# Antibody design against a Synechocystis carboxymethylenebutenolidase

The target is a putative carboxymethylenebutenolidase from Synechocystis sp. Its modelled binding site combines a helical stretch rich in charged side chains with neighbouring loops that offer both hydrophobic and polar surfaces.

Target sequence: MTVDIKTTLVTIPNQNLQIAGYLAEPVAVGQYPVVIVIQEIFGVNSHIRDVTERVAKEGYVAIAPAIYQRQAPGFEEGYTPEGIEAGRKLKDQTSSAEILSDLEATIAYAQTLPNVKPEEVGLIGFCFGGWIVYLGASLPTVKATASFYGAGIPHWAPGTAEPPITYTDKIQGTLYAFFGLEDTSIPMADTEQIEQALTKYQVNHKIFRYPGADHGFFCDQRASYNAEAAADAWQKVKQLFQTELK

The binder is an antibody Fv, with this starting sequence: VH: QVQLVQSGAEVKKPGSSVKVSCKASGYTFSSYYISWVRQAPGQGLEWMGGIIPIFGTANYAQKFQGRVTITADKSTSTAYMELSSLRSEDTAVYYCARDKYDFWSGYSGMDVWGQGTTVTVSS VL: QSVLTQPPSASGTPGQRVTISCSGSSSNIGSDTVNWYQQLPGTAPKLLIYDNNQRPSGVPDRFSGSKSGTSASLAISGLQSEDEADYYCAAWDDSLSGVVFGGGIKLTVL

The predicted pose of the binder on its target:
Amino acid sequence: MTVDIKTTLVTIPNQNLQIAGYLAEPVAVGQYPVVIVIQEIFGVNSHIRDVTERVAKEGYVAIAPAIYQRQAPGFEEGYTPEGIEAGRKLKDQTSSAEILSDLEATIAYAQTLPNVKPEEVGLIGFCFGGWIVYLGASLPTVKATASFYGAGIPHWAPGTAEPPITYTDKIQGTLYAFFGLEDTSIPMADTEQIEQALTKYQVNHKIFRYPGADHGFFCDQRASYNAEAAADAWQKVKQLFQTELK
Amino acid sequence: QVQLVQSGAEVKKPGSSVKVSCKASGYTFSSYYISWVRQAPGQGLEWMGGIIPIFGTANYAQKFQGRVTITADKSTSTAYMELSSLRSEDTAVYYCARDKYDFWSGYSGMDVWGQGTTVTVSS
Amino acid sequence: QSVLTQPPSASGTPGQRVTISCSGSSSNIGSDTVNWYQQLPGTAPKLLIYDNNQRPSGVPDRFSGSKSGTSASLAISGLQSEDEADYYCAAWDDSLSGVVFGGGIKLTVL
């Protein structure tokens, strides 16, 4: 059963940076785990706001920080060729260290909220956000991570940083990774490397591979939407958060 | 082997429309940008627009905005370009090209081209 | 009128080195990568150089590309008669939200 929610635009302080955030939370009085929702390359757009609300409706305080706050405050794009080029350039200008710092600041901000259970932190992210939440799963406070079609996890990082797969030994929570088998941005070999790393370092994990699903299969605002894969993946996300976030 | 095979030559009257097809094979159609480029006789290459089938969205060069419609049918791996209100200066060879689009690593050029479709506009 | 500027023609003799120029702006070449296309008479264009200086498989190493600021160059060393073609530079333009081509340059091998 879903619950009534309210939404708020917030500011997440991180030292001298003021990170814009989209907050969705249950209306009912209570103490709720927090889930951080991480954008694709397009900023915190209508799709990411919708997912943030969906998570909150399941009984979580959900917050989506603007990953591009340093590069382009207020950046938001749709699923057009222009939006792709602009978002990709901003992704390439990010820093892994700054992303981790901003995730820590987002967790700290959420812990100041009166309706948040301390130490009950989940992550969910899509595309670039799938990459980010895999990296963020290395933070010791993260109990549950849902990484959707995270490209480049074994091989890519901005600048000279190490790719997120090299942080796998630091993951203490449970990680679910979701991939479409038709996704040419993420070869089968990459998904196998991720699974091997998670197994090697004894991370509690599951890998879900969806026949017929392409990159972005969870987004119902794109032509790549796959309703069957999206519905199954969502059930797995709910199970993950119910099990790992108390 | 990656291929783009276009529909055949067309002769059209001014004021009419033409719809050129571009059938893709040998790769995952939905994940690559398809550009449409034309070349009038003795002239250079002119980008008309393109579509990313995975997103189902197109963009257009300003010169053609309002006259061109670019679509893709994932079930048949076919892209289409329709140009309306034809004029004699629209006489050209029309190419589709797979644009090596990777939303992750960036735009890196049109690596596979169709054979071209000659469209002649005359009364 | 093309957004990227190329001279209309160039020439050389077999064995020589020829440099073909392309001039743009901060909204295209200055902020994005340059691709080069070769078009032989009566044929579709062929990708010759991508990402400023990378060669697709099958393109000889005597073709090289470079970029500096808002300008790009294609160099052809060891010029051969089969290099006689039209050459186009291209780039994404952030202001126009699309691909722009140069006007093309006809290379003649004497």

HC and LC mark residues of the antibody's heavy and light chains, numbered sequentially along each chain. Every structure and binding verdict here comes from computation rather than experiment. Each step edits the best design so far, called the reference, and is compared with it.

## The heavy-chain loops

Q: Step 1 makes HC I54Y + HC F103Q, in CDR-H2 and CDR-H3. How does the design fare?

A: Predicted affinity is about unchanged, so the starting design remains the reference. HC I54 lies against target D214, H215 and S224, with backbone hydrogen bonds to A223 and S224. The tyrosine instead meets target R222 and A223. HC F103 contacts target C127, S185 and H215, whereas glutamine gives up S185, reaches I41 and F42, and hydrogen-bonds to E40. The pose shifts and several CDR-H1 contacts disappear, so gains and losses may cancel.

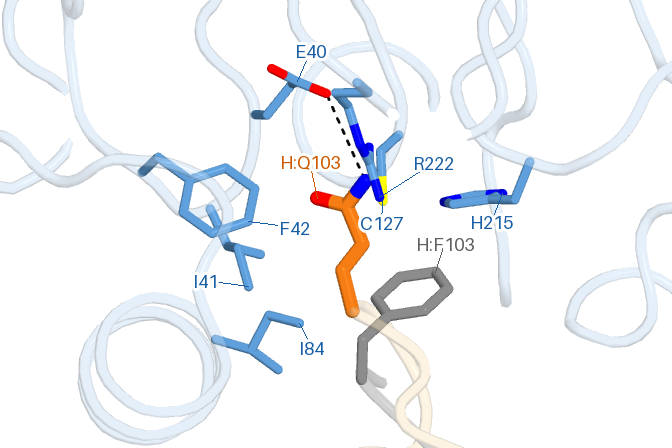
HC F103Q, with the old side chain gray, the new one orange, and target residues including E40, I41, F42, C127 and H215 blue. In every panel, a dashed line is a polar contact in that particular model; the text counts only contacts that most of the models share.

Q: Step 2 tries HC S30R + LC S31Q, in the first CDR of each chain. What follows?

A: The variant performs about like the reference in silico and is set aside. HC S30 hydrogen-bonds to target D214, while LC S31 only grazes target K89. Arginine could in principle pair with the aspartate, but the variant's placement is too uncertain to say what either new side chain does.

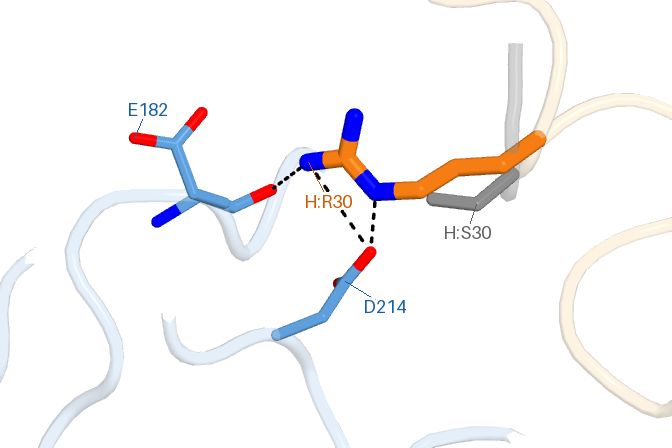
HC S30R with target E182 and D214.

Q: What do HC Y27G + HC Y101W do in step 3?

A: The design is predicted to bind better and becomes the reference. In CDR-H3, HC Y101 rests on target I84. The larger tryptophan spans P81, I84 and E85 on the target helix and hydrogen-bonds to E85. HC position 27, in CDR-H1, has no lasting target contact as either residue. Wider coverage of the helix is a plausible explanation, but glycine could also alter its loop, and the two effects cannot be separated.

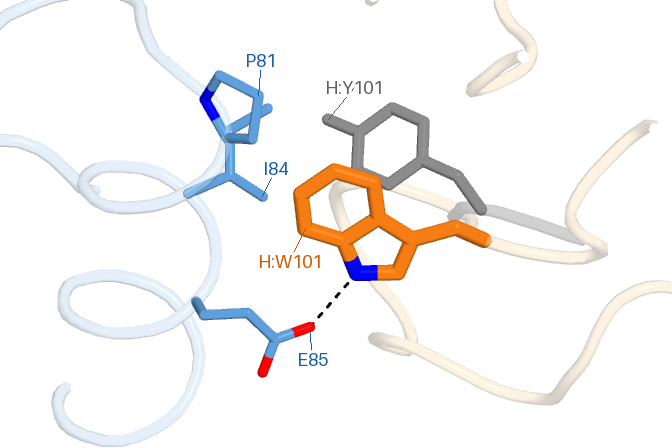
HC Y101W with target P81, I84 and E85.

Q: Step 4 replaces three CDR-H3 aromatics through HC F103S + HC W104D + HC Y107K. What is the result?

A: Predicted affinity holds roughly level, and the edits are not kept. Serine at HC 103 loses the ring's contacts with target I84, C127, S185 and H215, making a backbone hydrogen bond to K91 instead. Aspartate at HC 104 stays beside target A151 and G152 and bonds to the G152 backbone, but loses K91, F128, W131 and W156. HC K107 forms a salt bridge with target E85 and lies along R88, both of which the tyrosine scarcely reaches. New polar interactions may offset the lost aromatic packing.

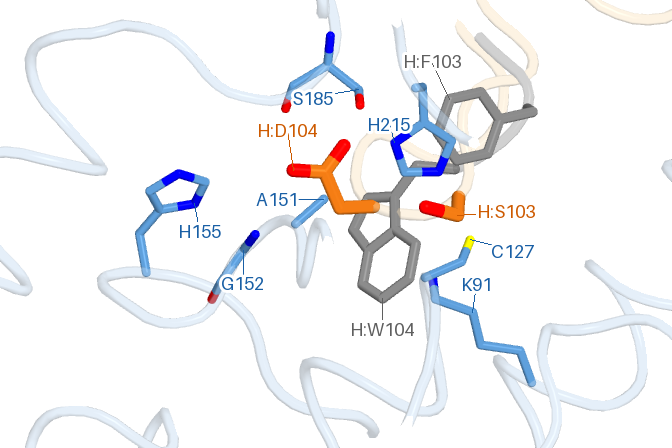
HC W104D + HC F103S with target K91, C127, A151, G152, S185 and H215.

## CDR-H3 and the positions behind the contact surface

Q: Step 5 makes HC S35N alone, in CDR-H1. How does it compare?

A: It is predicted to bind about as well as the reference, which stays in place. Neither serine nor asparagine holds a target contact. Elsewhere, HC F103 gains target A151 and the HC S105 backbone bonds to target R88, while HC W101 loses its packing against target P81 and E85.

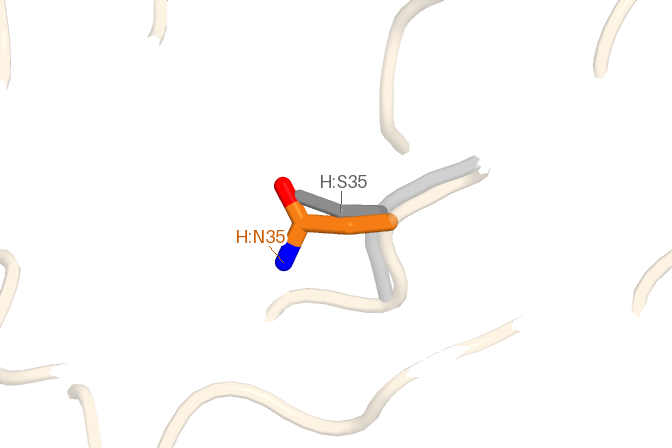
HC S35N, with no target residue near enough to draw.

Q: What happens with HC F103Y + LC V99Y in step 6?

A: There is little change in predicted affinity, and neither edit is retained. Tyrosine at HC 103 keeps target I84 and H215 but trades C127 and S185 for I41 and F42. LC position 99, in CDR-L3, has no stable target contact before or after. HC Y107 gains contacts with target P81 and E85 as CDR-H1 loses its hydrogen bonds to target T184 and D214, perhaps an even exchange.

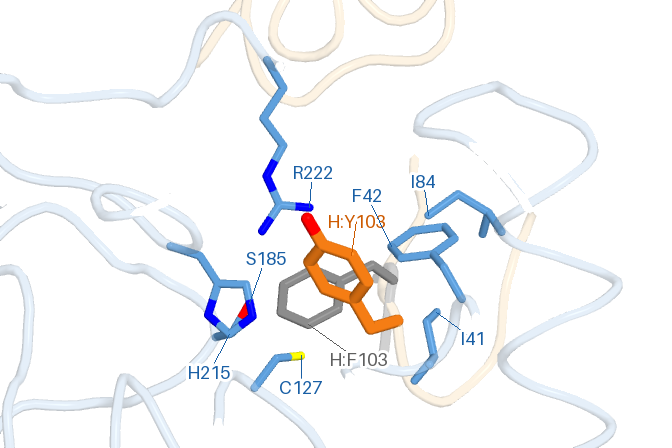
HC F103Y with target I41, F42, I84, C127, S185 and H215.

Q: Step 7 combines HC S35N + LC T33Y. What does the pair do?

A: Predicted affinity increases, and both edits enter the reference. Neither position engages the target steadily, and the other changes are losses, HC I52 with target P81 and HC W104 with target G152. Contacts therefore do not explain the gain. Since HC S35N alone is neutral in step 5, the CDR-L1 tyrosine appears to matter, either by itself or together with the asparagine.

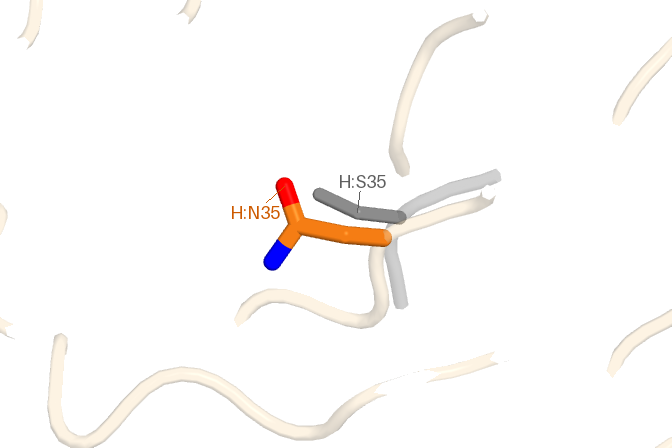
HC S35N, shown without target residues because none is close.

Q: Step 8 applies HC N35S + HC W101T + LC Y33T. Where does that leave the design?

A: It probably underperforms in silico, so the reference stands. Two edits undo step 7, at positions without steady target contacts. The small threonine at HC 101 gives up tryptophan's contacts with target P81, I84 and E85, while neighbouring HC D102 gains target S185. This comparison alone cannot assign the likely decline to any one edit.

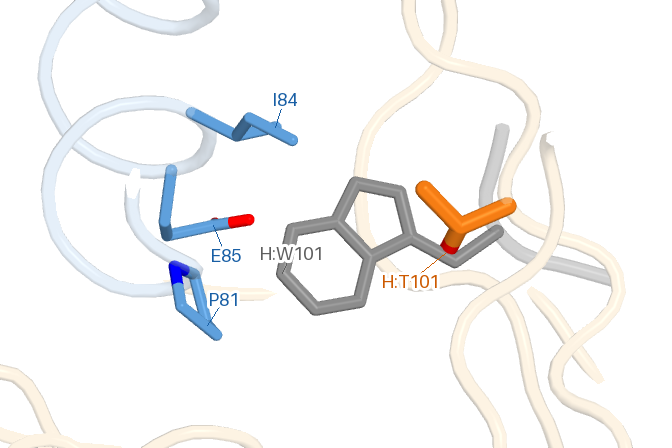
HC W101T with target P81, I84 and E85.

## The CDR-H2 face

Q: How does HC N59W fare in step 9?

A: It roughly matches the reference in silico and is dropped. Asparagine and tryptophan both rest against target P81, so the added bulk finds no new partner. HC Y33 moves from target P81 to E85, where it forms a hydrogen bond, without evident net benefit.

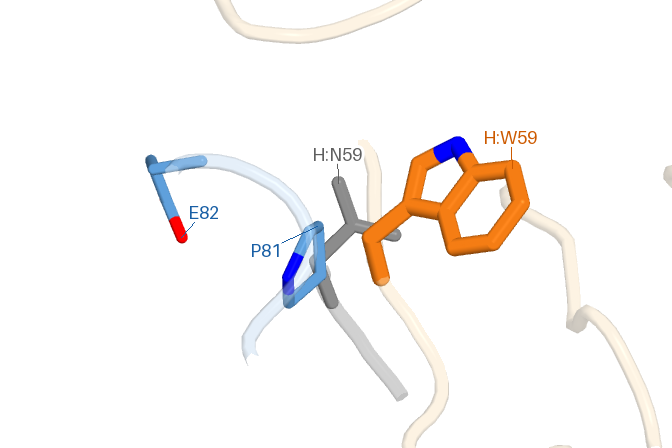
HC N59W with target P81 and E82.

Q: Step 10 exchanges one hydrophobic side chain for another with HC F55M. What is the effect?

A: The variant is predicted to bind more weakly, so phenylalanine stays. Its ring sits among target F42, Y79, I84 and R222, and methionine keeps all but F42. HC F103 and HC W104 also lose target C127. A flat, rigid ring probably fills this partly aromatic patch better than a flexible chain does.

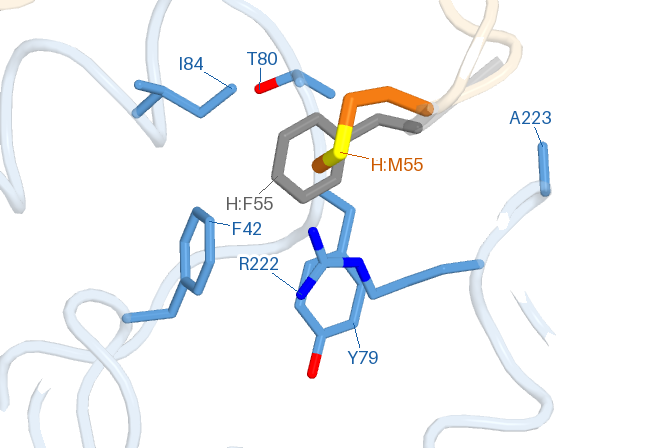
HC F55M with target F42, Y79, I84 and R222.

## Around the target helix and its neighbouring loops

Q: Step 11 makes HC W101T + LC Y33T. How does this combination perform?

A: It outperforms the reference in silico and replaces it. HC T101 again lacks tryptophan's helix contacts, and LC position 33 still has no steady partner. Framework residue HC K74 gains a salt bridge with target D214 and HC F103 reaches target I41, while HC T57 loses its bond to the target Y79 backbone.

This design differs from the step 8 variant only in having HC N35. Asparagine is therefore favored in this setting, perhaps because it supports the loops from behind.

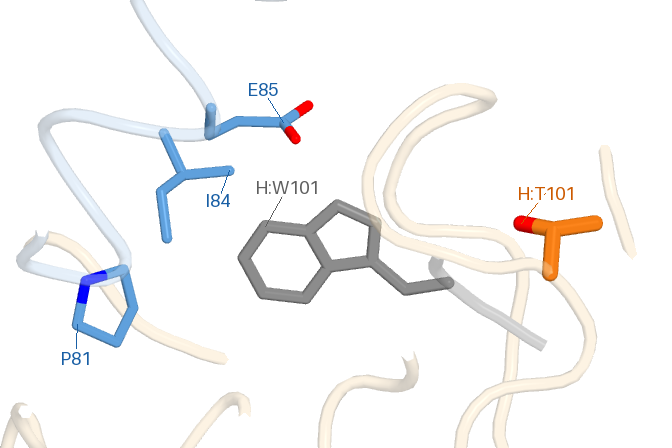
HC W101T beside target P81, I84 and E85.

Q: Step 12 tests HC F103Y by itself. What does the added hydroxyl do?

A: Predicted affinity decreases, and HC F103 is retained. Tyrosine keeps target I41, I84 and H215 and adds a hydrogen bond to H215, but loses C127. The salt bridge between HC K74 and target D214 also disappears. Accommodating the hydroxyl may disturb this particular arrangement. The cost seems to depend on context, since this position also loses target C127 in steps 4 and 6, alongside other edits, with no overall penalty.

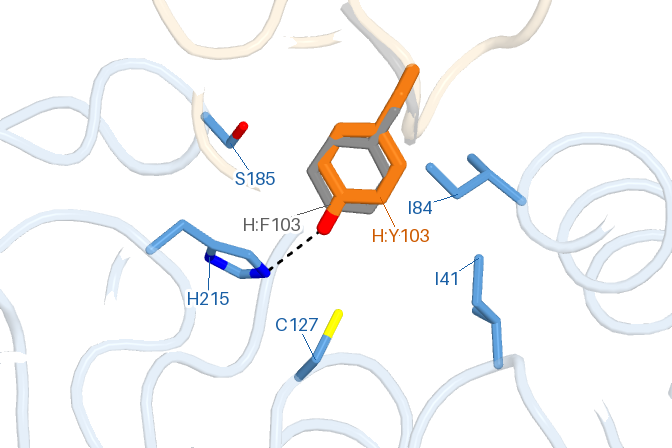
HC F103Y with target I41, I84, C127, S185 and H215.

Q: What comes of LC T33Y alone in step 13?

A: The design is predicted to bind more tightly and becomes the reference. Neither threonine nor tyrosine touches the target consistently, so contacts offer no explanation. The result isolates the tyrosine's benefit and agrees with step 7. It might steady the surrounding antibody loops.

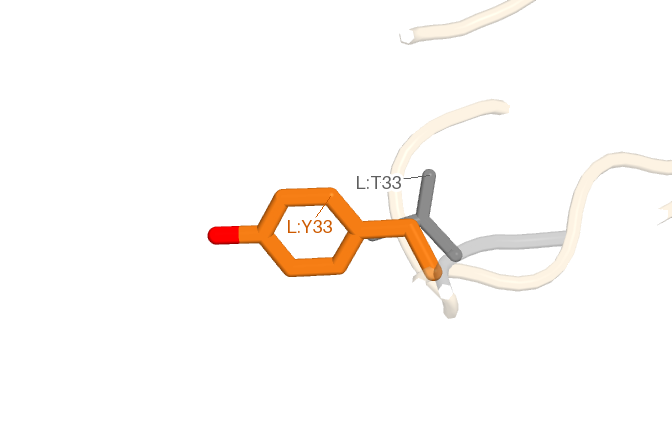
LC T33Y, with no target residue close enough to show.

Q: Step 14 introduces HC A58R in CDR-H2. How does the design respond?

A: It is predicted to bind far worse, and the edit is rejected. Alanine only brushes target P81, and the arginine variant has no reliable modelled pose. A long, charged side chain may be hard to fit between HC T57 and HC N59, which both contact the target, but that remains an inference.

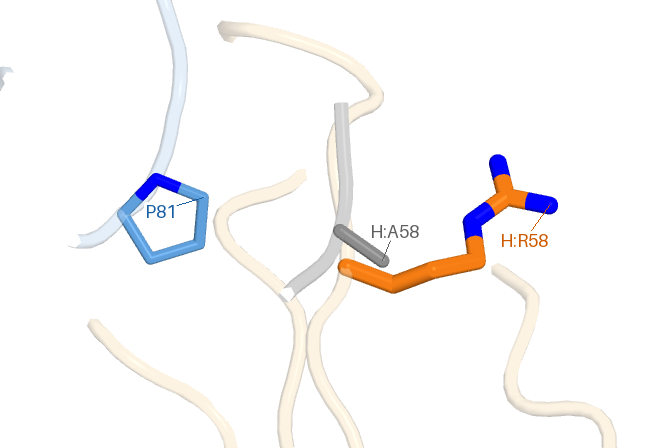
HC A58R with target P81.

## What the target wants

The best design comes from step 13 and carries HC Y27G + HC S35N + HC Y101T + LC T33Y. It is predicted to bind far better than the start, and its interface is modelled with confidence.

Final sequence: VH: QVQLVQSGAEVKKPGSSVKVSCKASGGTFSSYYINWVRQAPGQGLEWMGGIIPIFGTANYAQKFQGRVTITADKSTSTAYMELSSLRSEDTAVYYCARDKTDFWSGYSGMDVWGQGTTVTVSS VL: QSVLTQPPSASGTPGQRVTISCSGSSSNIGSDYVNWYQQLPGTAPKLLIYDNNQRPSGVPDRFSGSKSGTSASLAISGLQSEDEADYYCAAWDDSLSGVVFGGGIKLTVL

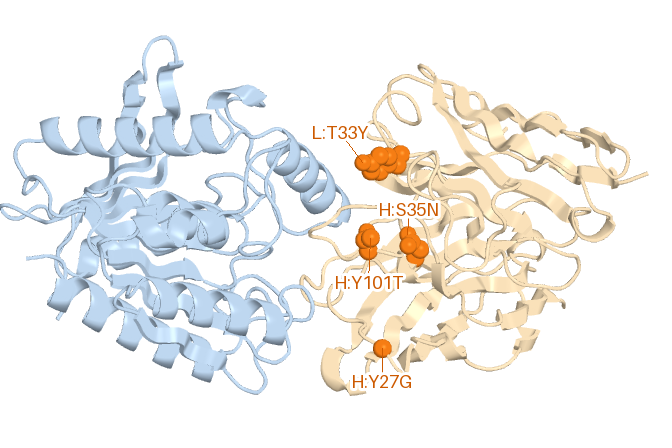
The whole final complex, with the target pale blue, the binder pale orange, and side chains that differ from the start as orange spheres.

The predictions favor a hydrophobic, largely aromatic centre. HC F55 meets target F42, Y79, I84 and R222, while HC I54 lies against target D214, H215 and S224. HC F103 covers target I41, I84, C127 and H215, and HC W104 reaches target K91, F128 and W156. Single edits support keeping both phenylalanines, although a more polar CDR-H3 can break even when several residues change together.

Around this centre, the models favor complementary polar side chains. HC S30 and HC K74 engage target D214, HC S31 bonds to target T184, and HC D102 bonds to target S185. On the helix, HC N59 bonds to target E82, and LC D32 and LC D94 pair with target K89.

Positions without steady contacts matter too. The predictions prefer asparagine at HC 35, tyrosine at LC 33 and, with those present, threonine over tryptophan at HC 101, despite tryptophan's wider reach. They disfavor methionine at HC 55, tyrosine as a lone edit at HC 103 and, most strongly, arginine in place of the small alanine at HC 58.